# Side-chain replacements in a minibinder against a Sphingomonas PqqD family protein

The target is a PqqD family protein from Sphingomonas sp.

Target sequence: MPLLGRPGTTREGRNRMLALSSRVVRAHEPLSTEVHGETIMMDSQLGRYVNLDGVATAIWRELAEPIDVATLCDRLQARYAGDSETIRRDVLAFAAQLIENGLVRELD

Starting minibinder sequence: SEEDESFSASEFIKEVRRIFDEVLENPNPDSVEEFLKDLIDLMKKYRAPKGGPPNNPMNVIDFDEEDSKKLEEIFEELQKRLKKS

Co-folded model of the target and the binder:
């Protein structure tokens, strides 16, 4: 199950899905730079190049310190047009993507 | 069209080196910024020039250890040059 190959949405034997109360932070600090509002990073620990678009860059900036997802969503709502439910859904999905790629970790 | 070709990690590194060498010929804030723009475009092309997920906020390219070292050296040099007077 933790292999997640086939059932990509399995939850058994693994952590819960992220919730608004989940606290998240960068798992490490790859070499990174911003250009035209986007981020390029080189993650030498994982052997990867990463590009984040503009909204993803804004999220990445907030993750320099531990933050709960609800607070992250509030900050994005203050800066970007969009309804709260859409922002929450998108932030939860993107945070999960960051965790899946080893860039972010969930705190207990 | 059925030309599902993307290019390999080796080709990606060659292109990164080529456009980086252009910066070395005339290093200044404008040429570094142009290189970074070209690098972003190259990453988007390499990852999924076709058939990739739409509206992807994050593009990730994985490299083996040897290629990762090459790319890390380039990226460190870029960061150094971004500090311009």
């Amino acid at each position: 199950m933790p292999l997640l190959g086939r059932p990509g949405t399995t939850r058994e034997g693994r952590n819960r899905m992220l919730a608004l109360s989940s606290r998240v932070v960068r798992a490490h600090e790859p070499l990174s730079t911003e250009v035209h509002g986007e981020t390029i990073m080189m993650d030498s620990q994982l052997g990867r190049y990463v590009n984040l678009d503009g909204v993803a860059t804004a999220i990445w900036r907030e993750l320099a310190e531990p933050i709960d997802v609800a607070t992250l969503c509030d900050r994005l709502q203050a800066r970007y047009a969009g309804d709260s439910e859409t922002i929450r859904r998108d932030v939860l999905a993107f945070a999960a993507q960051l965790i899946e790629n080893g860039l972010v970790r969930e705190l207990d | 069209s059925e030309e599902d070709e993307s290019f390999s990690a080796s080709e990606f590194i060659k292109e990164v080196r080529r456009i980086f060498d252009e910066v070395l010929e005339n290093p200044n804030p404008d040429s570094v910024e142009e290189f970074l723009k070209d690098l972003i475009d190259l990453m988007k092309k390499y990852r999924a020039p076709k058939g990739g997920p739409p509206n992807n906020p994050m593009n990730v390219i994985d490299f083996d250890e040897e290629d990762s070292k090459k790319l890390e050296e380039i990226f460190e040099e870029l960061q150094k040059r971004l500090k311009k007077s």

All structures and binding outcomes described here are predicted by computation, and none comes from a laboratory measurement.

## I40->R

The I40->R mutant is a poorer predicted binder than the starting design. Binder I40, in helix 2, lies against V35 and I40 on a strand of the target. With arginine there, the complex cannot be modelled with confidence, so the new contacts are unknown. A long, charged side chain probably suits this aliphatic patch badly, and the starting design remains the current lead.

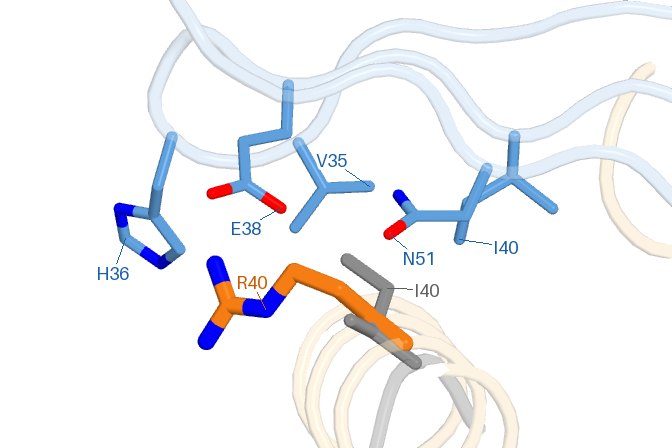
Binder I40->R near target V35, H36, E38, I40 and N51, with the old side chain in gray, the new one in orange and target residues in blue. Dashes in these pictures mark polar contacts in a single prediction; the text goes by what most predictions agree on, which may be fewer bonds.

## M58->V + L82->D

Predicted binding is weaker with M58->V + L82->D. Binder M58, on strand 1, reaches into a largely hydrophobic pocket formed by target V50, L52, F94, Q97, L98 and N101, whereas L82 in helix 3 only grazes target T33. The mutant has no reliable bound arrangement. Valine may be too short for the pocket, or aspartate may be unwelcome in helix 3; the two effects cannot be separated, and neither replacement is kept.

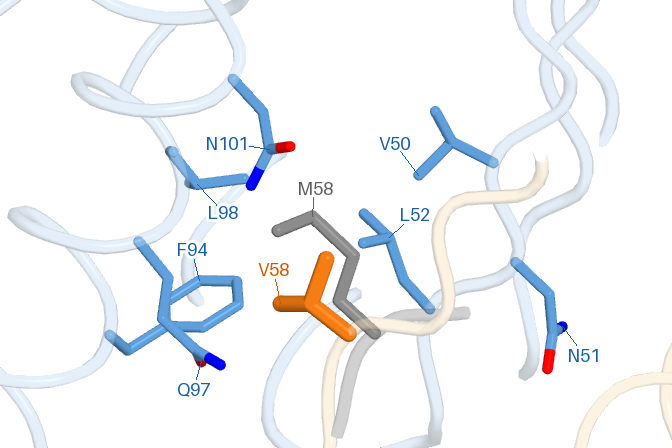
Binder M58->V with target V50, N51, L52, F94, Q97, L98 and N101.

## E76->A

E76->A leaves predicted affinity about the same. The glutamate, in binder helix 3, rests against target L31, and alanine makes no lasting contact with the target. A charged side chain beside a leucine seems to contribute little, and the current lead is retained.

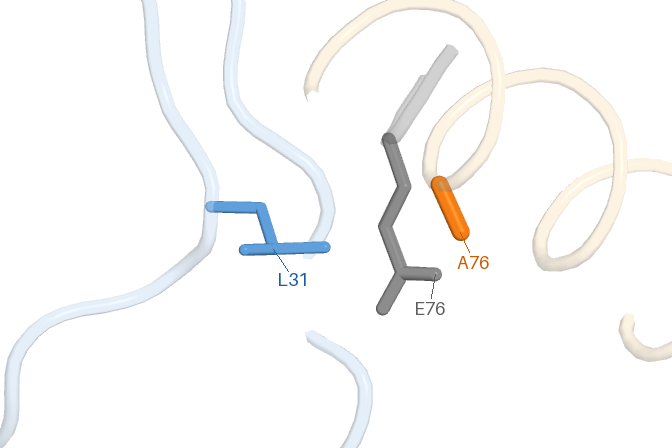
Binder E76->A beside target L31.

## K37->L + K83->E

The modelled interaction gets stronger with K37->L + K83->E. In binder helix 2, K37 touches target H36, while leucine covers both H36 and the neighbouring V35. This plausibly extends the nonpolar contact between the helix and the target. Position 83, in helix 3, stays clear of the target as either lysine or glutamate, although the charge reversal could act indirectly. Neither replacement is tested alone, and both enter the current lead.

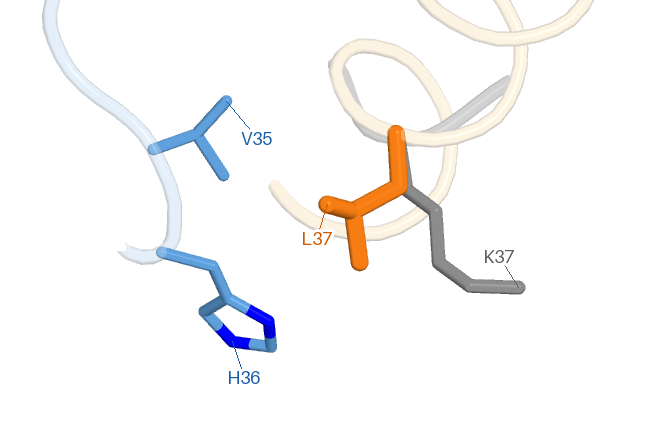
Binder K37->L with target V35 and H36.

## M58->L

M58->L is expected to enhance affinity. Leucine at this strand position keeps the contacts with target F94, Q97 and L98, but lacks those that methionine makes with V50, L52 and N101. The narrower set of contacts does not itself explain the gain. Leucine is less flexible than methionine and may settle against the target helix at a lower entropic cost. The mutant becomes the current lead.

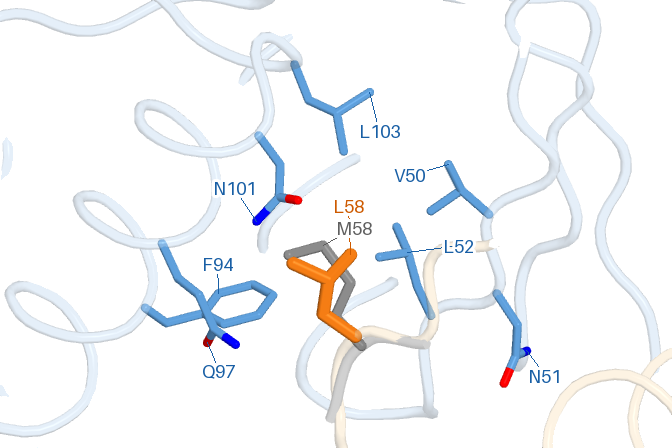
Binder M58->L among target V50, N51, L52, F94, Q97, N101 and L103.

## I61->V

Predicted affinity is lower for I61->V. Both residues pair binder strand 1 with the target through a main-chain hydrogen bond to Y49, so the local contact is unchanged. Elsewhere, binder L36 loses its contact with target I40. The smaller side chain may alter how helix 2 is supported in this background, but the link is uncertain. The current lead keeps I61.

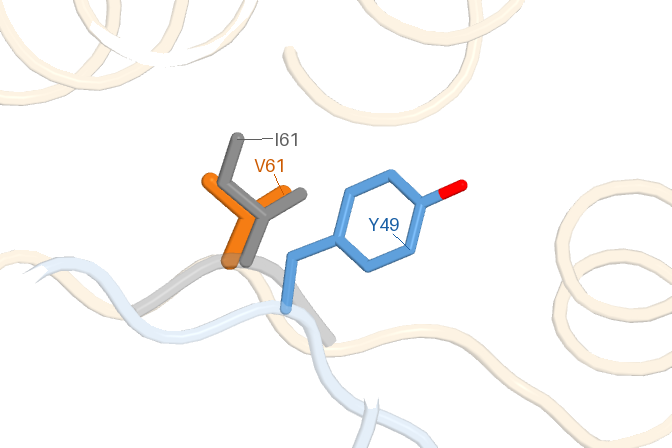
Binder I61->V next to target Y49.

## Q79->V

With Q79->V, the modelled interaction gets weaker. Q79, in binder helix 3, forms a hydrogen bond with the backbone of target S32. Valine has no polar side-chain group to do this and makes no persistent contact, and binder I40 also loses touch with target N51. The missing hydrogen bond and the low helix propensity of valine are both possible causes. Glutamine is retained.

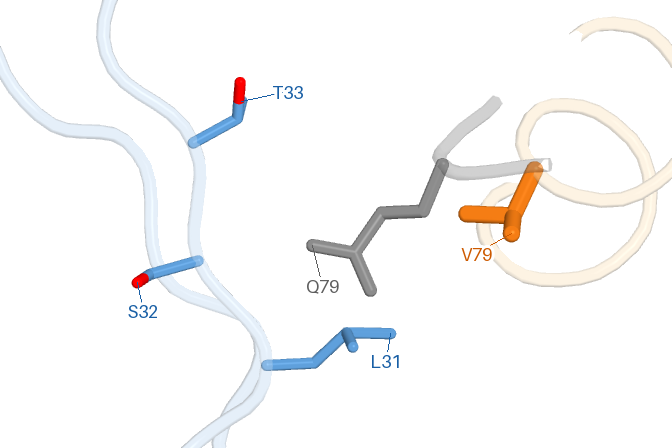
Binder Q79->V near target L31, S32 and T33.

## I40->R in the L37, L58, E83 background

Applied to the current lead, I40->R gives a much poorer predicted binder. The binder isoleucine here contacts target I40 and N51. Arginine instead lies along target E38 and forms a salt bridge with it, while binder F75 loses its contact with target I40. The new ion pair apparently cannot make up for the loss of nonpolar packing around target I40, and the replacement is discarded.

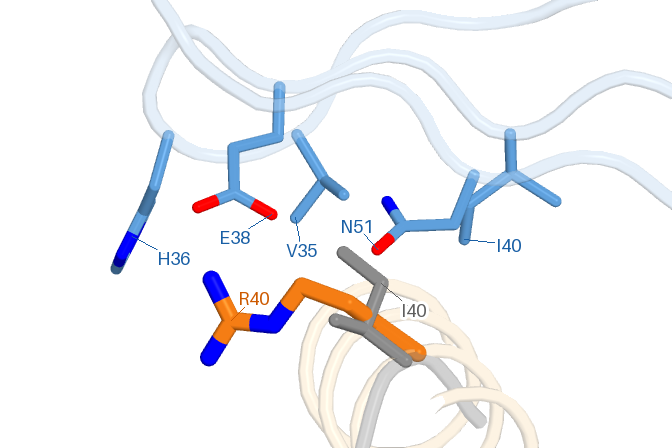
Binder I40->R with target V35, H36, E38, I40 and N51.

## F63->L

Predicted binding is essentially unchanged by F63->L. In the loop after binder strand 1, leucine preserves both the main-chain hydrogen bond to target G47 and the packing against target Y49, so an aromatic ring seems unnecessary.

The surrounding contacts shift. Binder S68 gains hydrogen bonding to target Y49, and binder I40 reaches target E38. Meanwhile, binder F12 and L39 leave Y49, and binder D62 no longer packs against target R48. These changes may offset one another, and the current lead keeps F63.

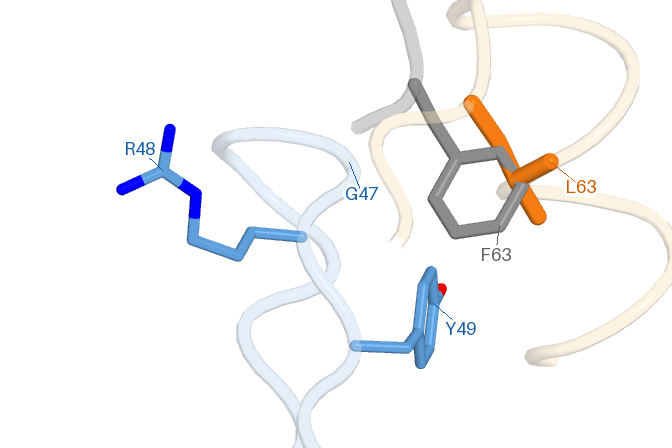
Binder F63->L with target G47, R48 and Y49.

## I40->R + I61->V

I40->R + I61->V is expected to reduce affinity sharply. In the current lead, binder I40 sits against target I40 and N51, and the backbone of binder I61 pairs with target Y49. No trustworthy complex emerges for the mutant. Each replacement weakens predicted binding of this same lead on its own, so the result agrees with the single mutants. The pair is dropped.

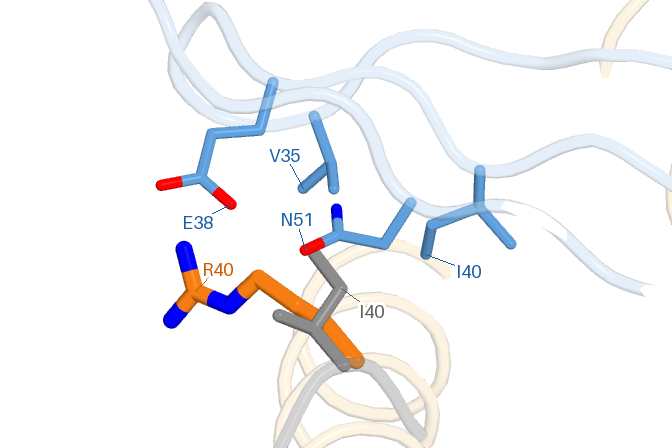
The binder I40->R replacement of this mutant, with target V35, E38, I40 and N51.

## L58->R + L71->I

Predicted affinity is far lower with L58->R + L71->I. Binder L58 contacts target F94, Q97 and L98, while L71 in helix 3 packs against target Y49 and hydrogen-bonds to it through the backbone. The placement of the mutant on the target is too uncertain to assign contacts. A charge in the hydrophobic pocket is a likely liability, but the beta-branched isoleucine could also disturb helix 3. Both leucines stay.

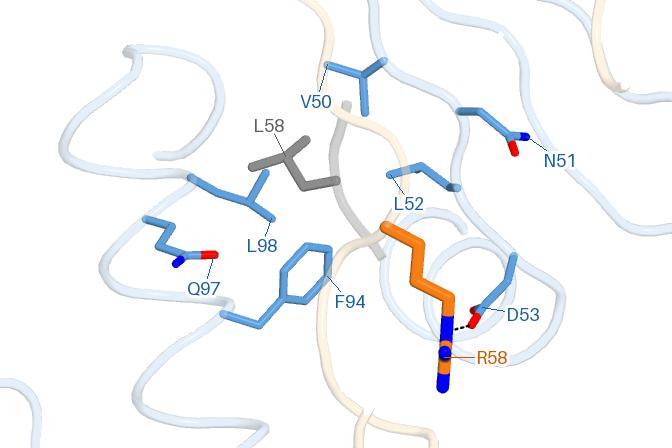
Binder L58->R with target V50, N51, L52, D53, F94, Q97 and L98.

## I61->V + D62->I + F63->L

The I61->V + D62->I + F63->L mutant is a better predicted binder. Binder V61 and L63 preserve the main-chain hydrogen bonds to target Y49 and G47, respectively, and L63 still leans on Y49. At position 62, isoleucine gives up the salt bridge that aspartate forms with target R48 but continues to pack against that arginine. Binder M43 gains contact with target I40, and binder S68 both packs against and hydrogen-bonds to Y49. Binder F12 and L39 lose Y49, and binder L36 loses target T33.

Alone, I61->V is unfavorable and F63->L is neutral, which points to D62->I or to an effect of the combination. Isoleucine favors strand geometry and can cover the aliphatic part of an arginine, but it is not tested by itself. All three replacements pass into the current lead.

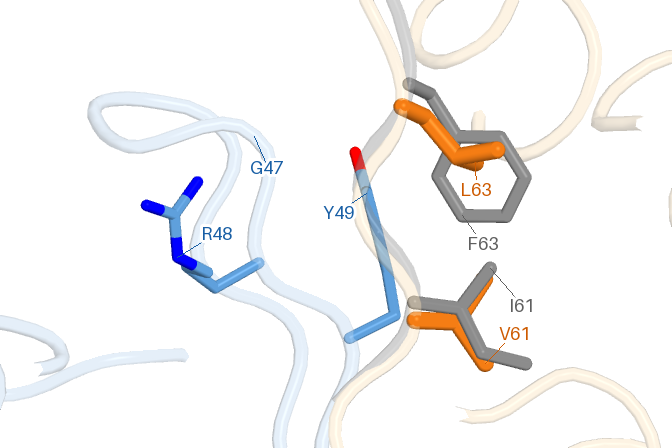
Binder F63->L and I61->V alongside target G47, R48 and Y49.

## L39->F + L63->Q

Predicted binding is much weaker for L39->F + L63->Q. In binder helix 2, phenylalanine touches target I40 just as leucine does. Glutamine at binder position 63, however, loses both the hydrogen bond to target G47 and the packing on Y49.

The strand pairing appears to slip by one residue, with binder V60 now bonded to Y49 and binder I62 to G47. Binder P57 loses its main-chain bond to target D53, binder L58 leaves target Q97, and binder M43 leaves target I40. A hydrophobic residue at 63 may hold the strand in register, although crowding by F39 could also contribute. The current lead is unchanged.

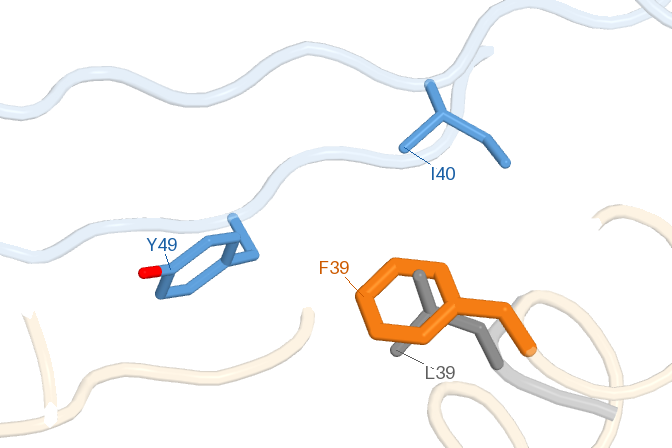
Binder L39->F with target I40 and Y49.

## I62->W + S68->I

Predicted affinity is higher with I62->W + S68->I. Tryptophan on binder strand 1 maintains the contact with target R48, offering a broad ring suited to cation-pi interaction. In binder helix 3, isoleucine gives up the hydrogen bond from S68 to target Y49 and packs against both Y49 and target S44.

Binder L58 also gains target V50 and L52, and binder I40 gains target E38. Lost are the contacts of binder V60 with target V50 and binder F75 with target M42, along with a hydrogen bond from binder E72 to S44. Better coverage of R48 and Y49 may account for the gain, but credit cannot be divided between the replacements. This mutant becomes the current lead.

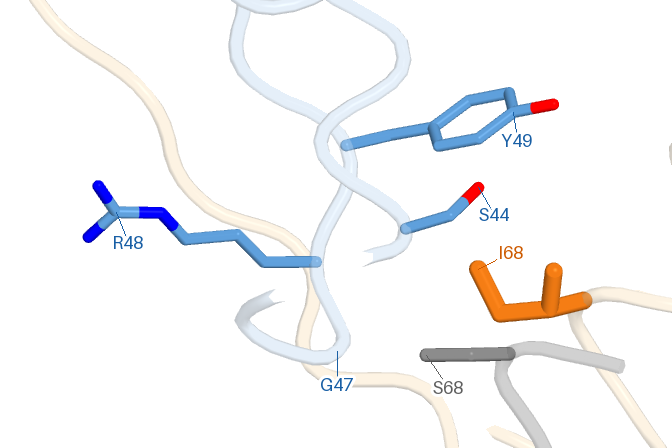
Binder S68->I with target S44, G47, R48 and Y49.

## I68->Q + L82->Y

I68->Q + L82->Y yields a poorer predicted binder. Glutamine at binder position 68 touches target G47 in place of S44 and Y49. Neither leucine nor tyrosine at position 82, near the end of helix 3, engages the target consistently. Loss of nonpolar cover on Y49 is the more direct explanation, though an indirect effect of Y82 is not excluded. Neither replacement is carried forward.

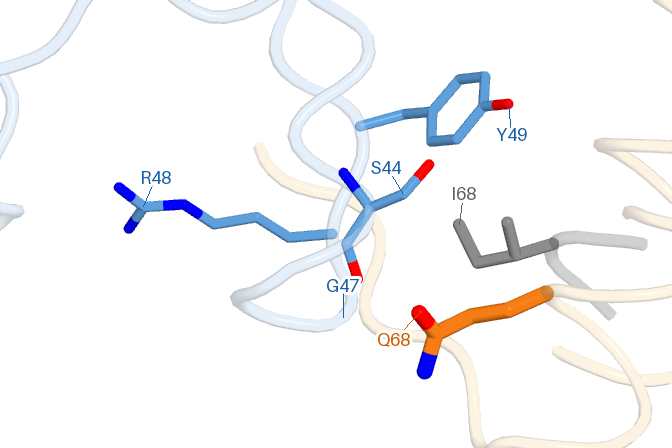
Binder I68->Q near target S44, G47, R48 and Y49.

## E15->N + A48->V

The modelled interaction is about as strong with E15->N + A48->V as without. Binder position 15, in helix 1, and position 48, in a loop, have no stable target contacts before or after replacement. The hydrogen bond from binder E72 to target S44 returns without evident benefit, and the current lead stands.

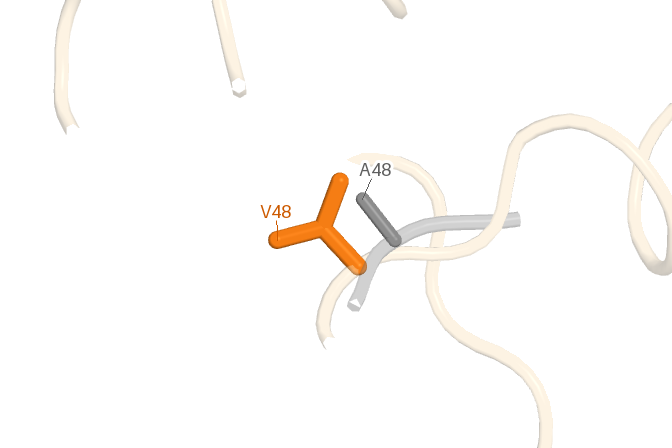
The binder A48->V replacement, with no target residue near enough to be drawn.

## Final design and target preferences

The best design overall is the I62->W + S68->I mutant. Relative to the start, it carries K37->L + M58->L + I61->V + D62->W + F63->L + S68->I + K83->E. Its predicted binding is far stronger, and its interface is modelled with confidence.

Final minibinder sequence: SEEDESFSASEFIKEVRRIFDEVLENPNPDSVEEFLLDLIDLMKKYRAPKGGPPNNPLNVVWLDEEDIKKLEEIFEELQKRLEKS

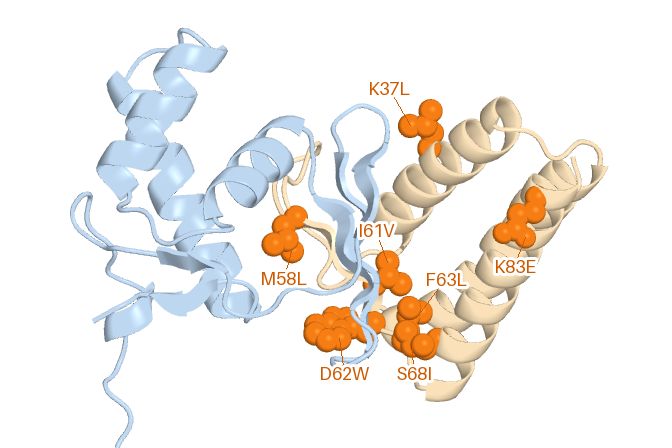
The whole final complex, with the target in pale blue, the binder in pale orange and side chains that differ from the start as orange spheres.

The predictions favor a binder strand held in register along the target, with main-chain hydrogen bonds from binder P57, N59, V61 and L63 to target D53, N51, Y49 and G47, respectively. Leucine is the preferred residue tried at binder position 58, in the pocket around target F94. Target R48 accepts a large nonpolar partner such as binder W62 and does not appear to need a salt bridge. Target Y49 is best surrounded by hydrophobic side chains, here binder M43, L63, I68, L71 and F75, with phenylalanine also serving at 63.

On binder helix 2, the favored designs present aliphatic L36, L37, L39 and I40 to the patch around target V35 and I40. These are flanked by a hydrogen bond from binder E33 to target H36 and a salt bridge from binder K44 to target E38. Glutamine is favored over valine at binder position 79, although its bond to target S32 is absent from the final model.

The clearest thing to avoid is arginine at binder position 40, even when it can pair with target E38. Valine or arginine at 58 and glutamine at 63 or 68 also accompany weaker predicted binding, though each is seen only together with a second replacement.